User: A tryptophan sits in a loop at this site, just ahead of a helix. The target is a tRNA nuclease CdiA C-terminal domain-containing protein from Coriobacteriia, and the binder is a nanobody, each numbered sequentially along its chain.

Target: MGNQKGRVIIPAEANVWPHEYRCAKTLTDAGHTVEFLIASSGSRVKSADIQMDGVVWEIKCLETDKLATVEKKVRKALHQSRNAIIDSRRMKGLKTSDVERKLRTLADELKSLKRLILISKDGTVIDIKR

Starting nanobody: QVQLVESGGGLVQAGGSLRLSCAASGSTSGIYIMGWYRQAPGKQRDFLAVIFGPDEKFYADSVKGRFTISRDNAKNTAYLQMNSLKVEDTAVYYCAANNNPNGRMRYWGQGTQVTVSS

Modelled complex:
């Protein structure tokens, strides 16, 4: 991924939450092209799915102060996609270093997880698993 | 329960500027997100910009630097300042809003035509 800013594609029918707009801005500022995918006709709001870097990703913008919840949600995200983006900016009370360490441990343990990106509290995009 | 009315469209020469307005009426106290899309003939409706909270903004790459979204919270009105207009900006421009930050745009205006001539 280069230093050039990327692009965003948001279909009119997409379900996009404010924290997901913020996540997308960070990714496009880092040079990614982000396309939000339209949820199936079930209409229930869930974690956003996007296409980025040629694959589909699950975005998790968790609001929690517990590392155990972060772990649980990452494991659950694997039921939806092999690629996950964890945005830590709503994890008040957790240090970025603790979240990063937990995610690196999970990336080693979870062989089905193919890619994992952490967005740190200062908006830095960190590749945990490539 | 929310009505959105766009205004300010019209014919303008390439290189020119227009300012679109989107006035919200009805049950507006909960409007959190407002945004702009456009639809050219034969194409799908394309995302342009959103504004949420007091001043957080996000733009499509195709309009960054040329278009500016803003909002007057007291009037429940969003604006789109469009500068350096190009013929390819010709489209119907739609305002959209949601009164709950939990999903897709719920309310849509009827649109205002912008035509950019060379």
């Amino acid at each position: 991924m280069g230093n050039q800013k990327g692009r965003v594609i948001i279909p009119a029918e997409a379900n996009v939450w404010p924290h997901e707009y913020r996540c997308a801005k960070t990714l496009t500022d880092a040079g990614h092209t982000v396309e939000f995918l339209i949820a199936s006709s079930g209409s229930r709001v869930k974690s956003a799915d996007i296409q980025m870097d040629g694959v589909v990703w699950e975005i998790k913008c968790l609001e929690t102060d517990k590392l155990a919840t972060v772990e649980k949600k990452v494991r659950k995200a694997l039921h939806q996609s092999r690629n996950a983006i964890i945005d830590s900016r709503r994890m008040k009370g957790l240090k970025t270093s603790d979240v990063e360490r937990k995610l690196r441990t999970l990336a080693d343990e979870l062989k089905s997880l193919k890619r994992l990106i952490l967005i740190s509290k200062d908006g830095t995009v960190i590749d945990i698993k490539r | 329960q929310v009505q959105l009315v766009e205004s300010g469209g019209g014919l303008v020469q390439a290189g020119g500027s227009l300012r679109l307005s989107c006035a919200a009426s009805g049950s507006t106290s909960g409007i959190y997100i407002m945004g702009w899309y456009r639809q050219a003939p034969g194409k799908q409706r394309d995302f342009l910009a959103v504004i949420f909270g007091p001043d957080e903004k996000f733009y499509a790459d195709s309009v960054k630097g040329r278009f500016t979204i803003s909002r007057d919270n007291a009037k429940n009105t969003a604006y789109l300042q469009m500068n350096s207009l190009k013929v390819e900006d010709t489209a119907v421009y739609y305002c959209a809003a949601n009164n709950n930050p939990n999903g897709r745009m719920r309310y849509w205006g009827q649109g205002t035509q912008v035509t950019v001539s060379s």

How should I read the results?

Reply: All structures and outcomes here are computed predictions, with none measured in a laboratory. Each round edits the nanobody and is compared with the parent, the best design so far.

User: What happens with tryptophan in place of both Tyr32 and Pro101, and leucine in place of Asn102?

Reply: The modelled interaction gets much weaker. Tyr32 in CDR1 and Pro101 in CDR3 graze the target's Pro18, while Asn102 rests against its Trp17. The variant has no reliable placement, perhaps because two tryptophans crowd this edge.

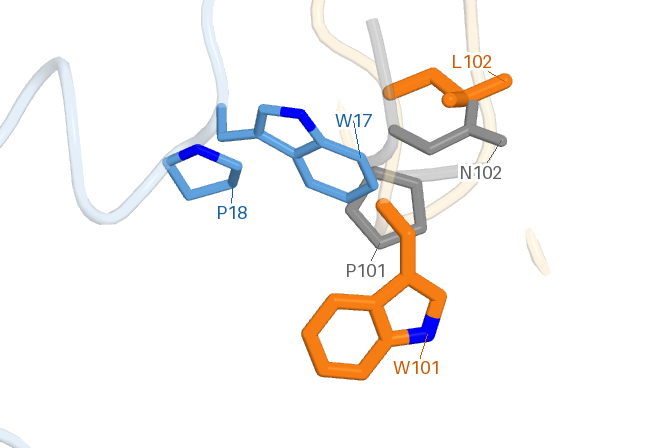
Leucine at 102 and tryptophan at 101 near target Trp17 and Pro18, with old side chains gray, new ones orange and target residues blue. Only one of the repeated predictions is pictured each time, with dashes for its possible hydrogen bonds; the text follows the consensus of the predictions, so the two can differ.

User: And tryptophan in place of Phe52, with tyrosine in place of Asn102?

Reply: This is a far poorer predicted binder. Phe52 in CDR2 lies against Pro18, Tyr21 and Arg22 of the target helix. With both side chains enlarged, no dependable pose emerges, and either could be responsible.

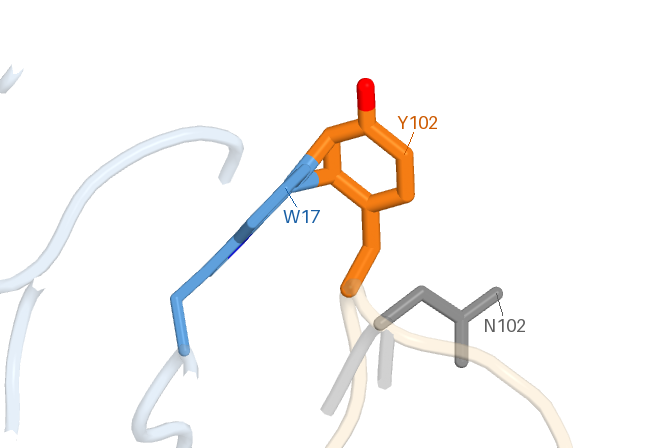
Tyrosine at 102 beside target Trp17.

User: What about leucine in place of Phe58, proline in place of Asn102 and lysine in place of Arg106?

Reply: These are predicted to improve binding, and the variant becomes the parent. Pro102 meets the target's Pro18 as well as Trp17, plausibly a good match of nonpolar rings. Leu58 in CDR2 keeps only target Val8 and Lys25, giving up Ile10, Tyr21 and Ala24. Framework Tyr37 gains a hydrogen bond to the target's Ile10 backbone, while position 106 still makes no lasting contact. No single edit can take the credit.

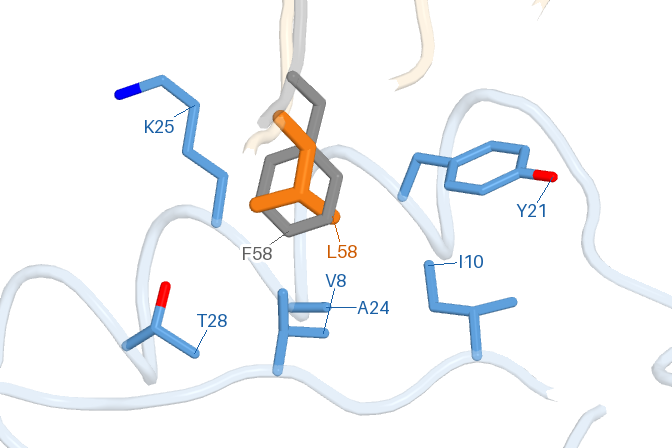
Leucine at 58 among target Val8, Ile10, Tyr21 and Lys25.

User: Suppose we put alanine in place of Ile33, and phenylalanine in place of both Leu58 and Met105?

Reply: That is expected to hurt. Ile33 in CDR1 touches the target's Tyr21, which the shorter alanine no longer does. Phe58 moves to target Tyr21 and Arg22, and Phe105 in CDR3 loses methionine's faint contacts. Framework Lys64 also approaches the target's Lys25, possibly causing repulsion.

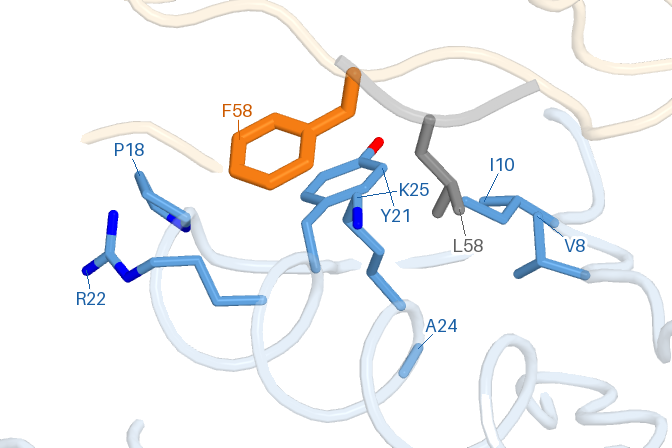
Phenylalanine at 58 with target Val8, Tyr21, Arg22 and Lys25.

User: Serine in place of Phe52, leucine in place of Gly103 and threonine in place of Arg104?

Reply: Predicted affinity drops sharply, with no convincing pose. Serine removes the ring lying on target Tyr21 and Arg22. In the parent's CDR3, Gly103 skims the target loop, where leucine may not fit, and Arg104 touches target Glu13 and forms a backbone hydrogen bond with Asn15.

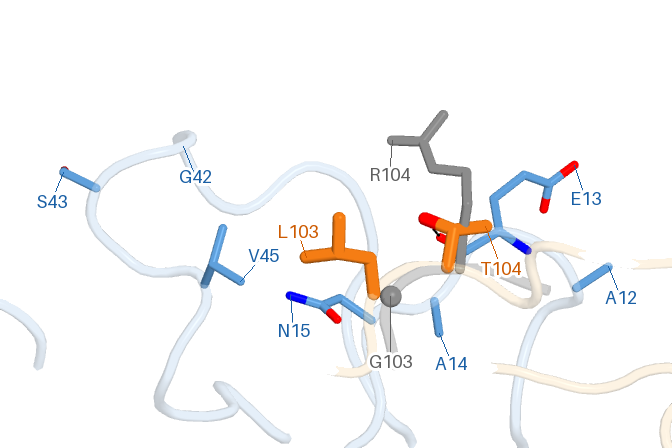
Threonine at 104 and leucine at 103 near target Glu13, Ala14 and Asn15.

User: How about arginine in place of Tyr32, alanine in place of Val50 and serine in place of Phe52?

Reply: The set is predicted to impair binding severely, leaving the pose uncertain. Val50 in CDR2 has no steady contact to lose, so the likelier cause is removing the aromatic rings against target Pro18, Tyr21 and Arg22.

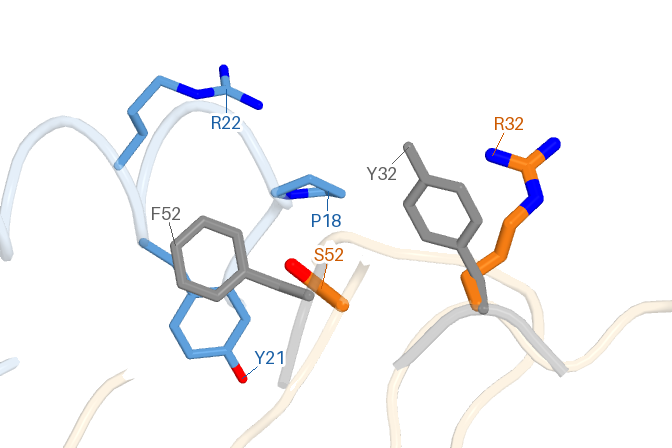
Serine at 52 and arginine at 32, overlaid on the parent's pose near target Pro18, Tyr21 and Arg22.

User: Leucine in place of Tyr32, with histidine in place of Gly103?

Reply: The modelled interaction becomes far weaker, and the binder has no settled position. Leucine may cover the target's Pro18 less well than tyrosine, and histidine adds bulk where glycine passes close to target Asn15.

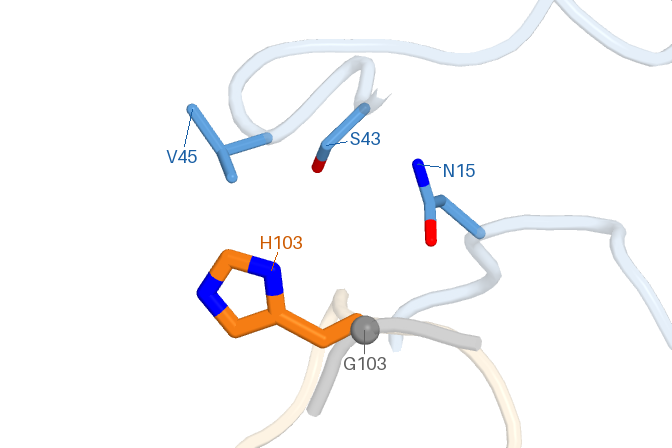
Histidine at 103, overlaid on the parent's pose near target Asn15, Ser43 and Val45.

User: What about glycine in place of Pro101 and phenylalanine in place of Met105?

Reply: This is a better predicted binder, and both edits carry forward. Gly101 gives up proline's contact with target Trp17, and Phe105 only brushes target Tyr21, so their own contacts don't explain it. However, Tyr32 gains a hydrogen bond to the target's Pro18 backbone. A more flexible CDR3 may let the binder settle differently.

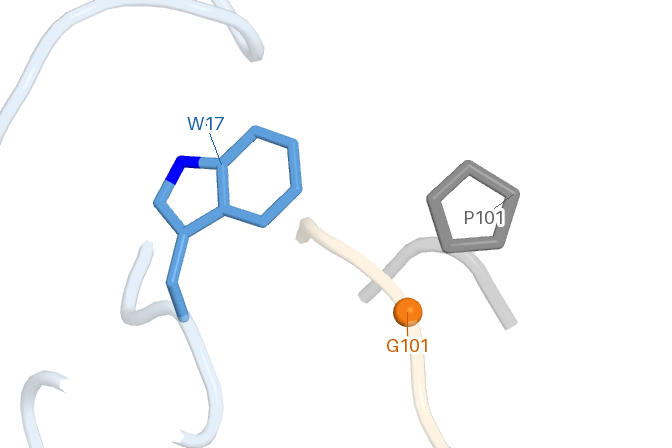
Glycine at 101 beside target Trp17.

User: Phenylalanine in place of Tyr32, leucine in place of Tyr59 and tyrosine in place of Phe105?

Reply: These are expected to reduce affinity. Phe32 still rests on the target's Pro18 but lacks the hydroxyl, and the hydrogen bond disappears. Tyr105 gains one to target Tyr21, apparently without compensating. Position 59 in CDR2 only grazes target Val8 either way.

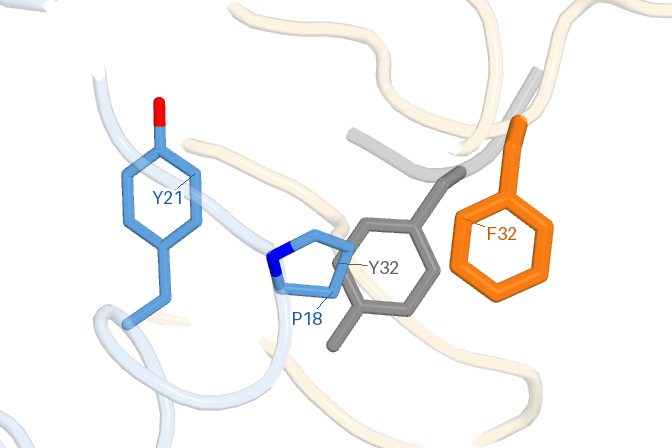
Phenylalanine at 32 near target Pro18 and Tyr21.

User: And leucine in place of Tyr32, methionine in place of Phe52 and valine in place of Tyr59?

Reply: That makes a much poorer predicted binder, with no trustworthy pose. The parent holds target Pro18 with Tyr32, and Tyr21 and Arg22 with Phe52. The replacements are hydrophobic, but may lack the flat faces this helix seems to suit.

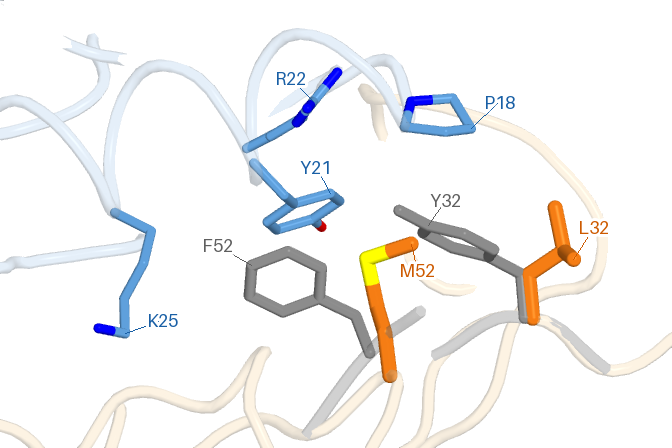
Methionine at 52 and leucine at 32, overlaid on the parent's pose near target Pro18, Tyr21 and Arg22.

User: What if we put phenylalanine in place of Leu58 and proline in place of Gly101?

Reply: Restoring these starting residues is expected to hurt. Phe58 regains target Ile10, Tyr21 and Ala24, and Pro101 regains Trp17. Yet the binder's Tyr32 loses its hydrogen bond, and Phe52 shifts from target Arg22 to Pro18. Broader contact need not mean a better fit.

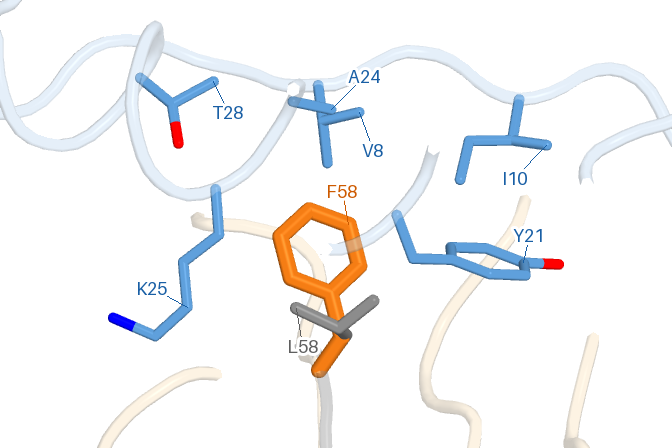
Phenylalanine at 58 near target Val8, Ile10, Tyr21 and Lys25, with the old binder overlaid on the new pose.

User: Leucine in place of Gly101, phenylalanine in place of Gly103 and tyrosine in place of Arg104?

Reply: They are predicted to impair binding greatly, and no clear pose remains. In the parent, Gly103 makes a backbone hydrogen bond to target Asn15, and Arg104 lies against target Glu13. Bulky replacements may prevent that close approach.

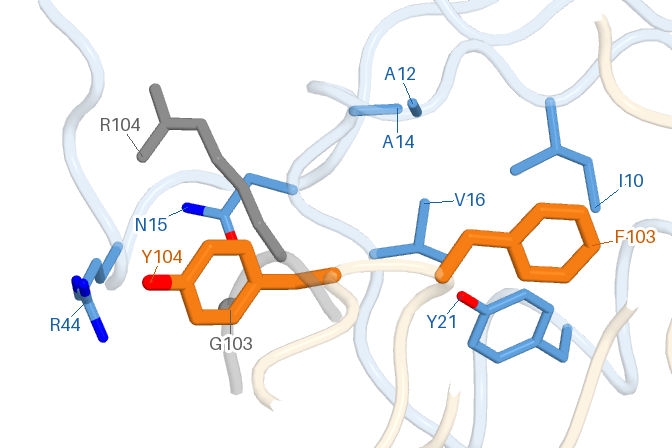
Phenylalanine at 103 and tyrosine at 104, overlaid on the parent's pose near target Ala14, Asn15 and Val16.

User: Tyrosine in place of Ile33, tryptophan in place of Tyr59 and serine in place of Arg104?

Reply: The modelled interaction is much weaker. Tyr33 adds target Pro18 to its Tyr21 contact, and Trp59 reaches the target's Met1 and Gln4. But little Ser104 hardly reaches target Glu13, and Tyr32 loses its hydrogen bond. Those losses may contribute, though the contacts don't explain so large a drop.

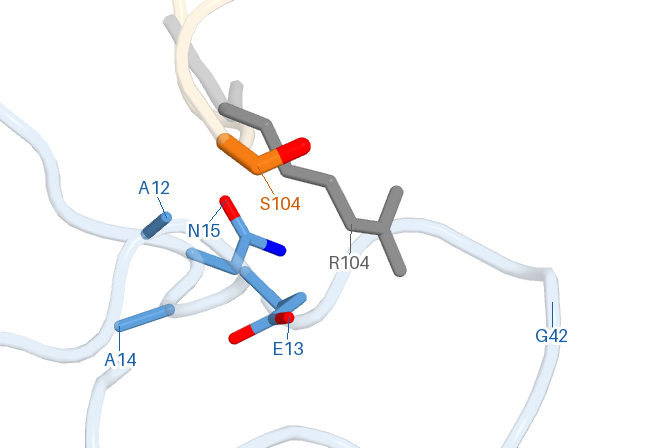
Serine at 104 near target Ala12, Glu13, Ala14 and Asn15.

User: What about arginine in place of both Lys57 and Leu58?

Reply: This is expected to reduce affinity greatly, and the placement becomes unreliable. Lys57 in CDR2 only skims the target's Lys25, while Leu58 sits against its Val8 and Lys25. Arginine at 58 probably brings unwelcome positive charge to a nonpolar patch with basic neighbours.

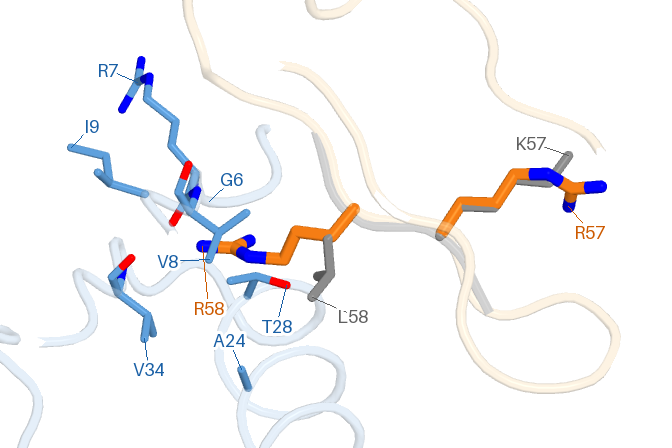
Arginines at 57 and 58, overlaid on the parent's pose near target Arg7, Val8 and Ala24.

User: And proline in place of Ile33, with histidine in place of Arg104?

Reply: Predicted binding is about unchanged, so the parent stays. Pro33 keeps the contact with target Tyr21. His104 keeps target Glu13 and adds hydrogen bonds to Asn15, while the binder's Glu56 forms a salt bridge with target Arg22. These gains may offset the lost interactions of Tyr32 and Gly103.

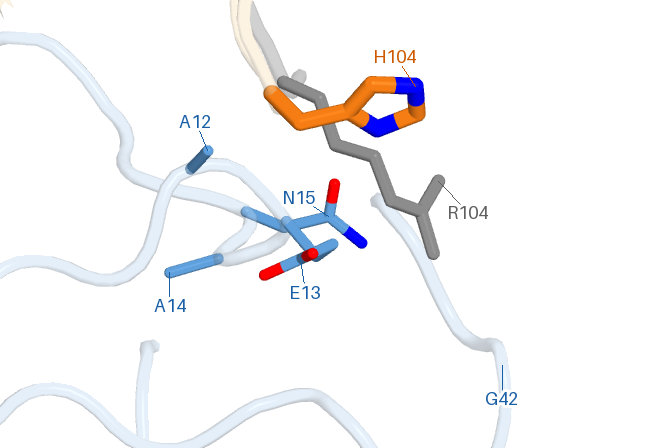
Histidine at 104 near target Glu13, Ala14 and Asn15.

User: Which design comes out best overall?

Reply: The one from round eight, a far better predicted binder than the start, with a confidently modelled interface. It carries Leu58, Gly101, Pro102, Phe105 and Lys106.

Final nanobody: QVQLVESGGGLVQAGGSLRLSCAASGSTSGIYIMGWYRQAPGKQRDFLAVIFGPDEKLYADSVKGRFTISRDNAKNTAYLQMNSLKVEDTAVYYCAANNNGPGRFKYWGQGTQVTVSS

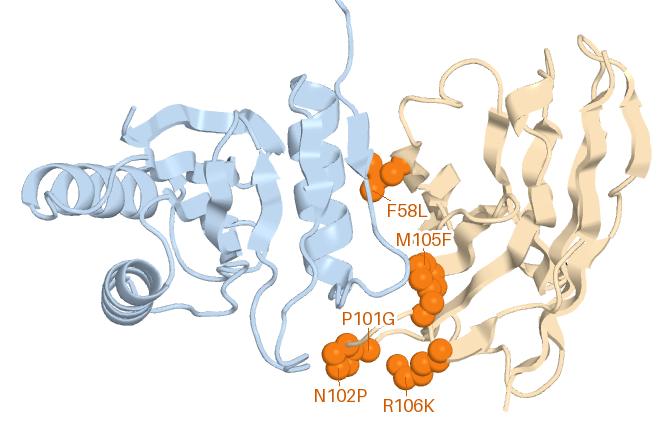
The final complex, with the target pale blue, the binder pale orange and side chains differing from the start as orange spheres.

User: What does this target want from a binder?

Reply: Along the target helix, the predictions favor tyrosine at binder position 32 for Pro18, a compact nonpolar residue at 33 for Tyr21, and phenylalanine at 52 for Tyr21 and Arg22. They prefer leucine at 58, against target Val8 and Lys25. At the target loop, they favor glycines at 101 and 103, proline at 102 against Trp17, and arginine or perhaps histidine at 104 beside Glu13.

The framework contributes too, with Tyr37, Phe47, Asp61, Lys64 and Trp108 covering the target from Gly6 to Ala12. Since edits come in groups, individual preferences are inferences, but the predictions argue against bulk at 103, replacing Tyr32 or Phe52, and positive charge at 58.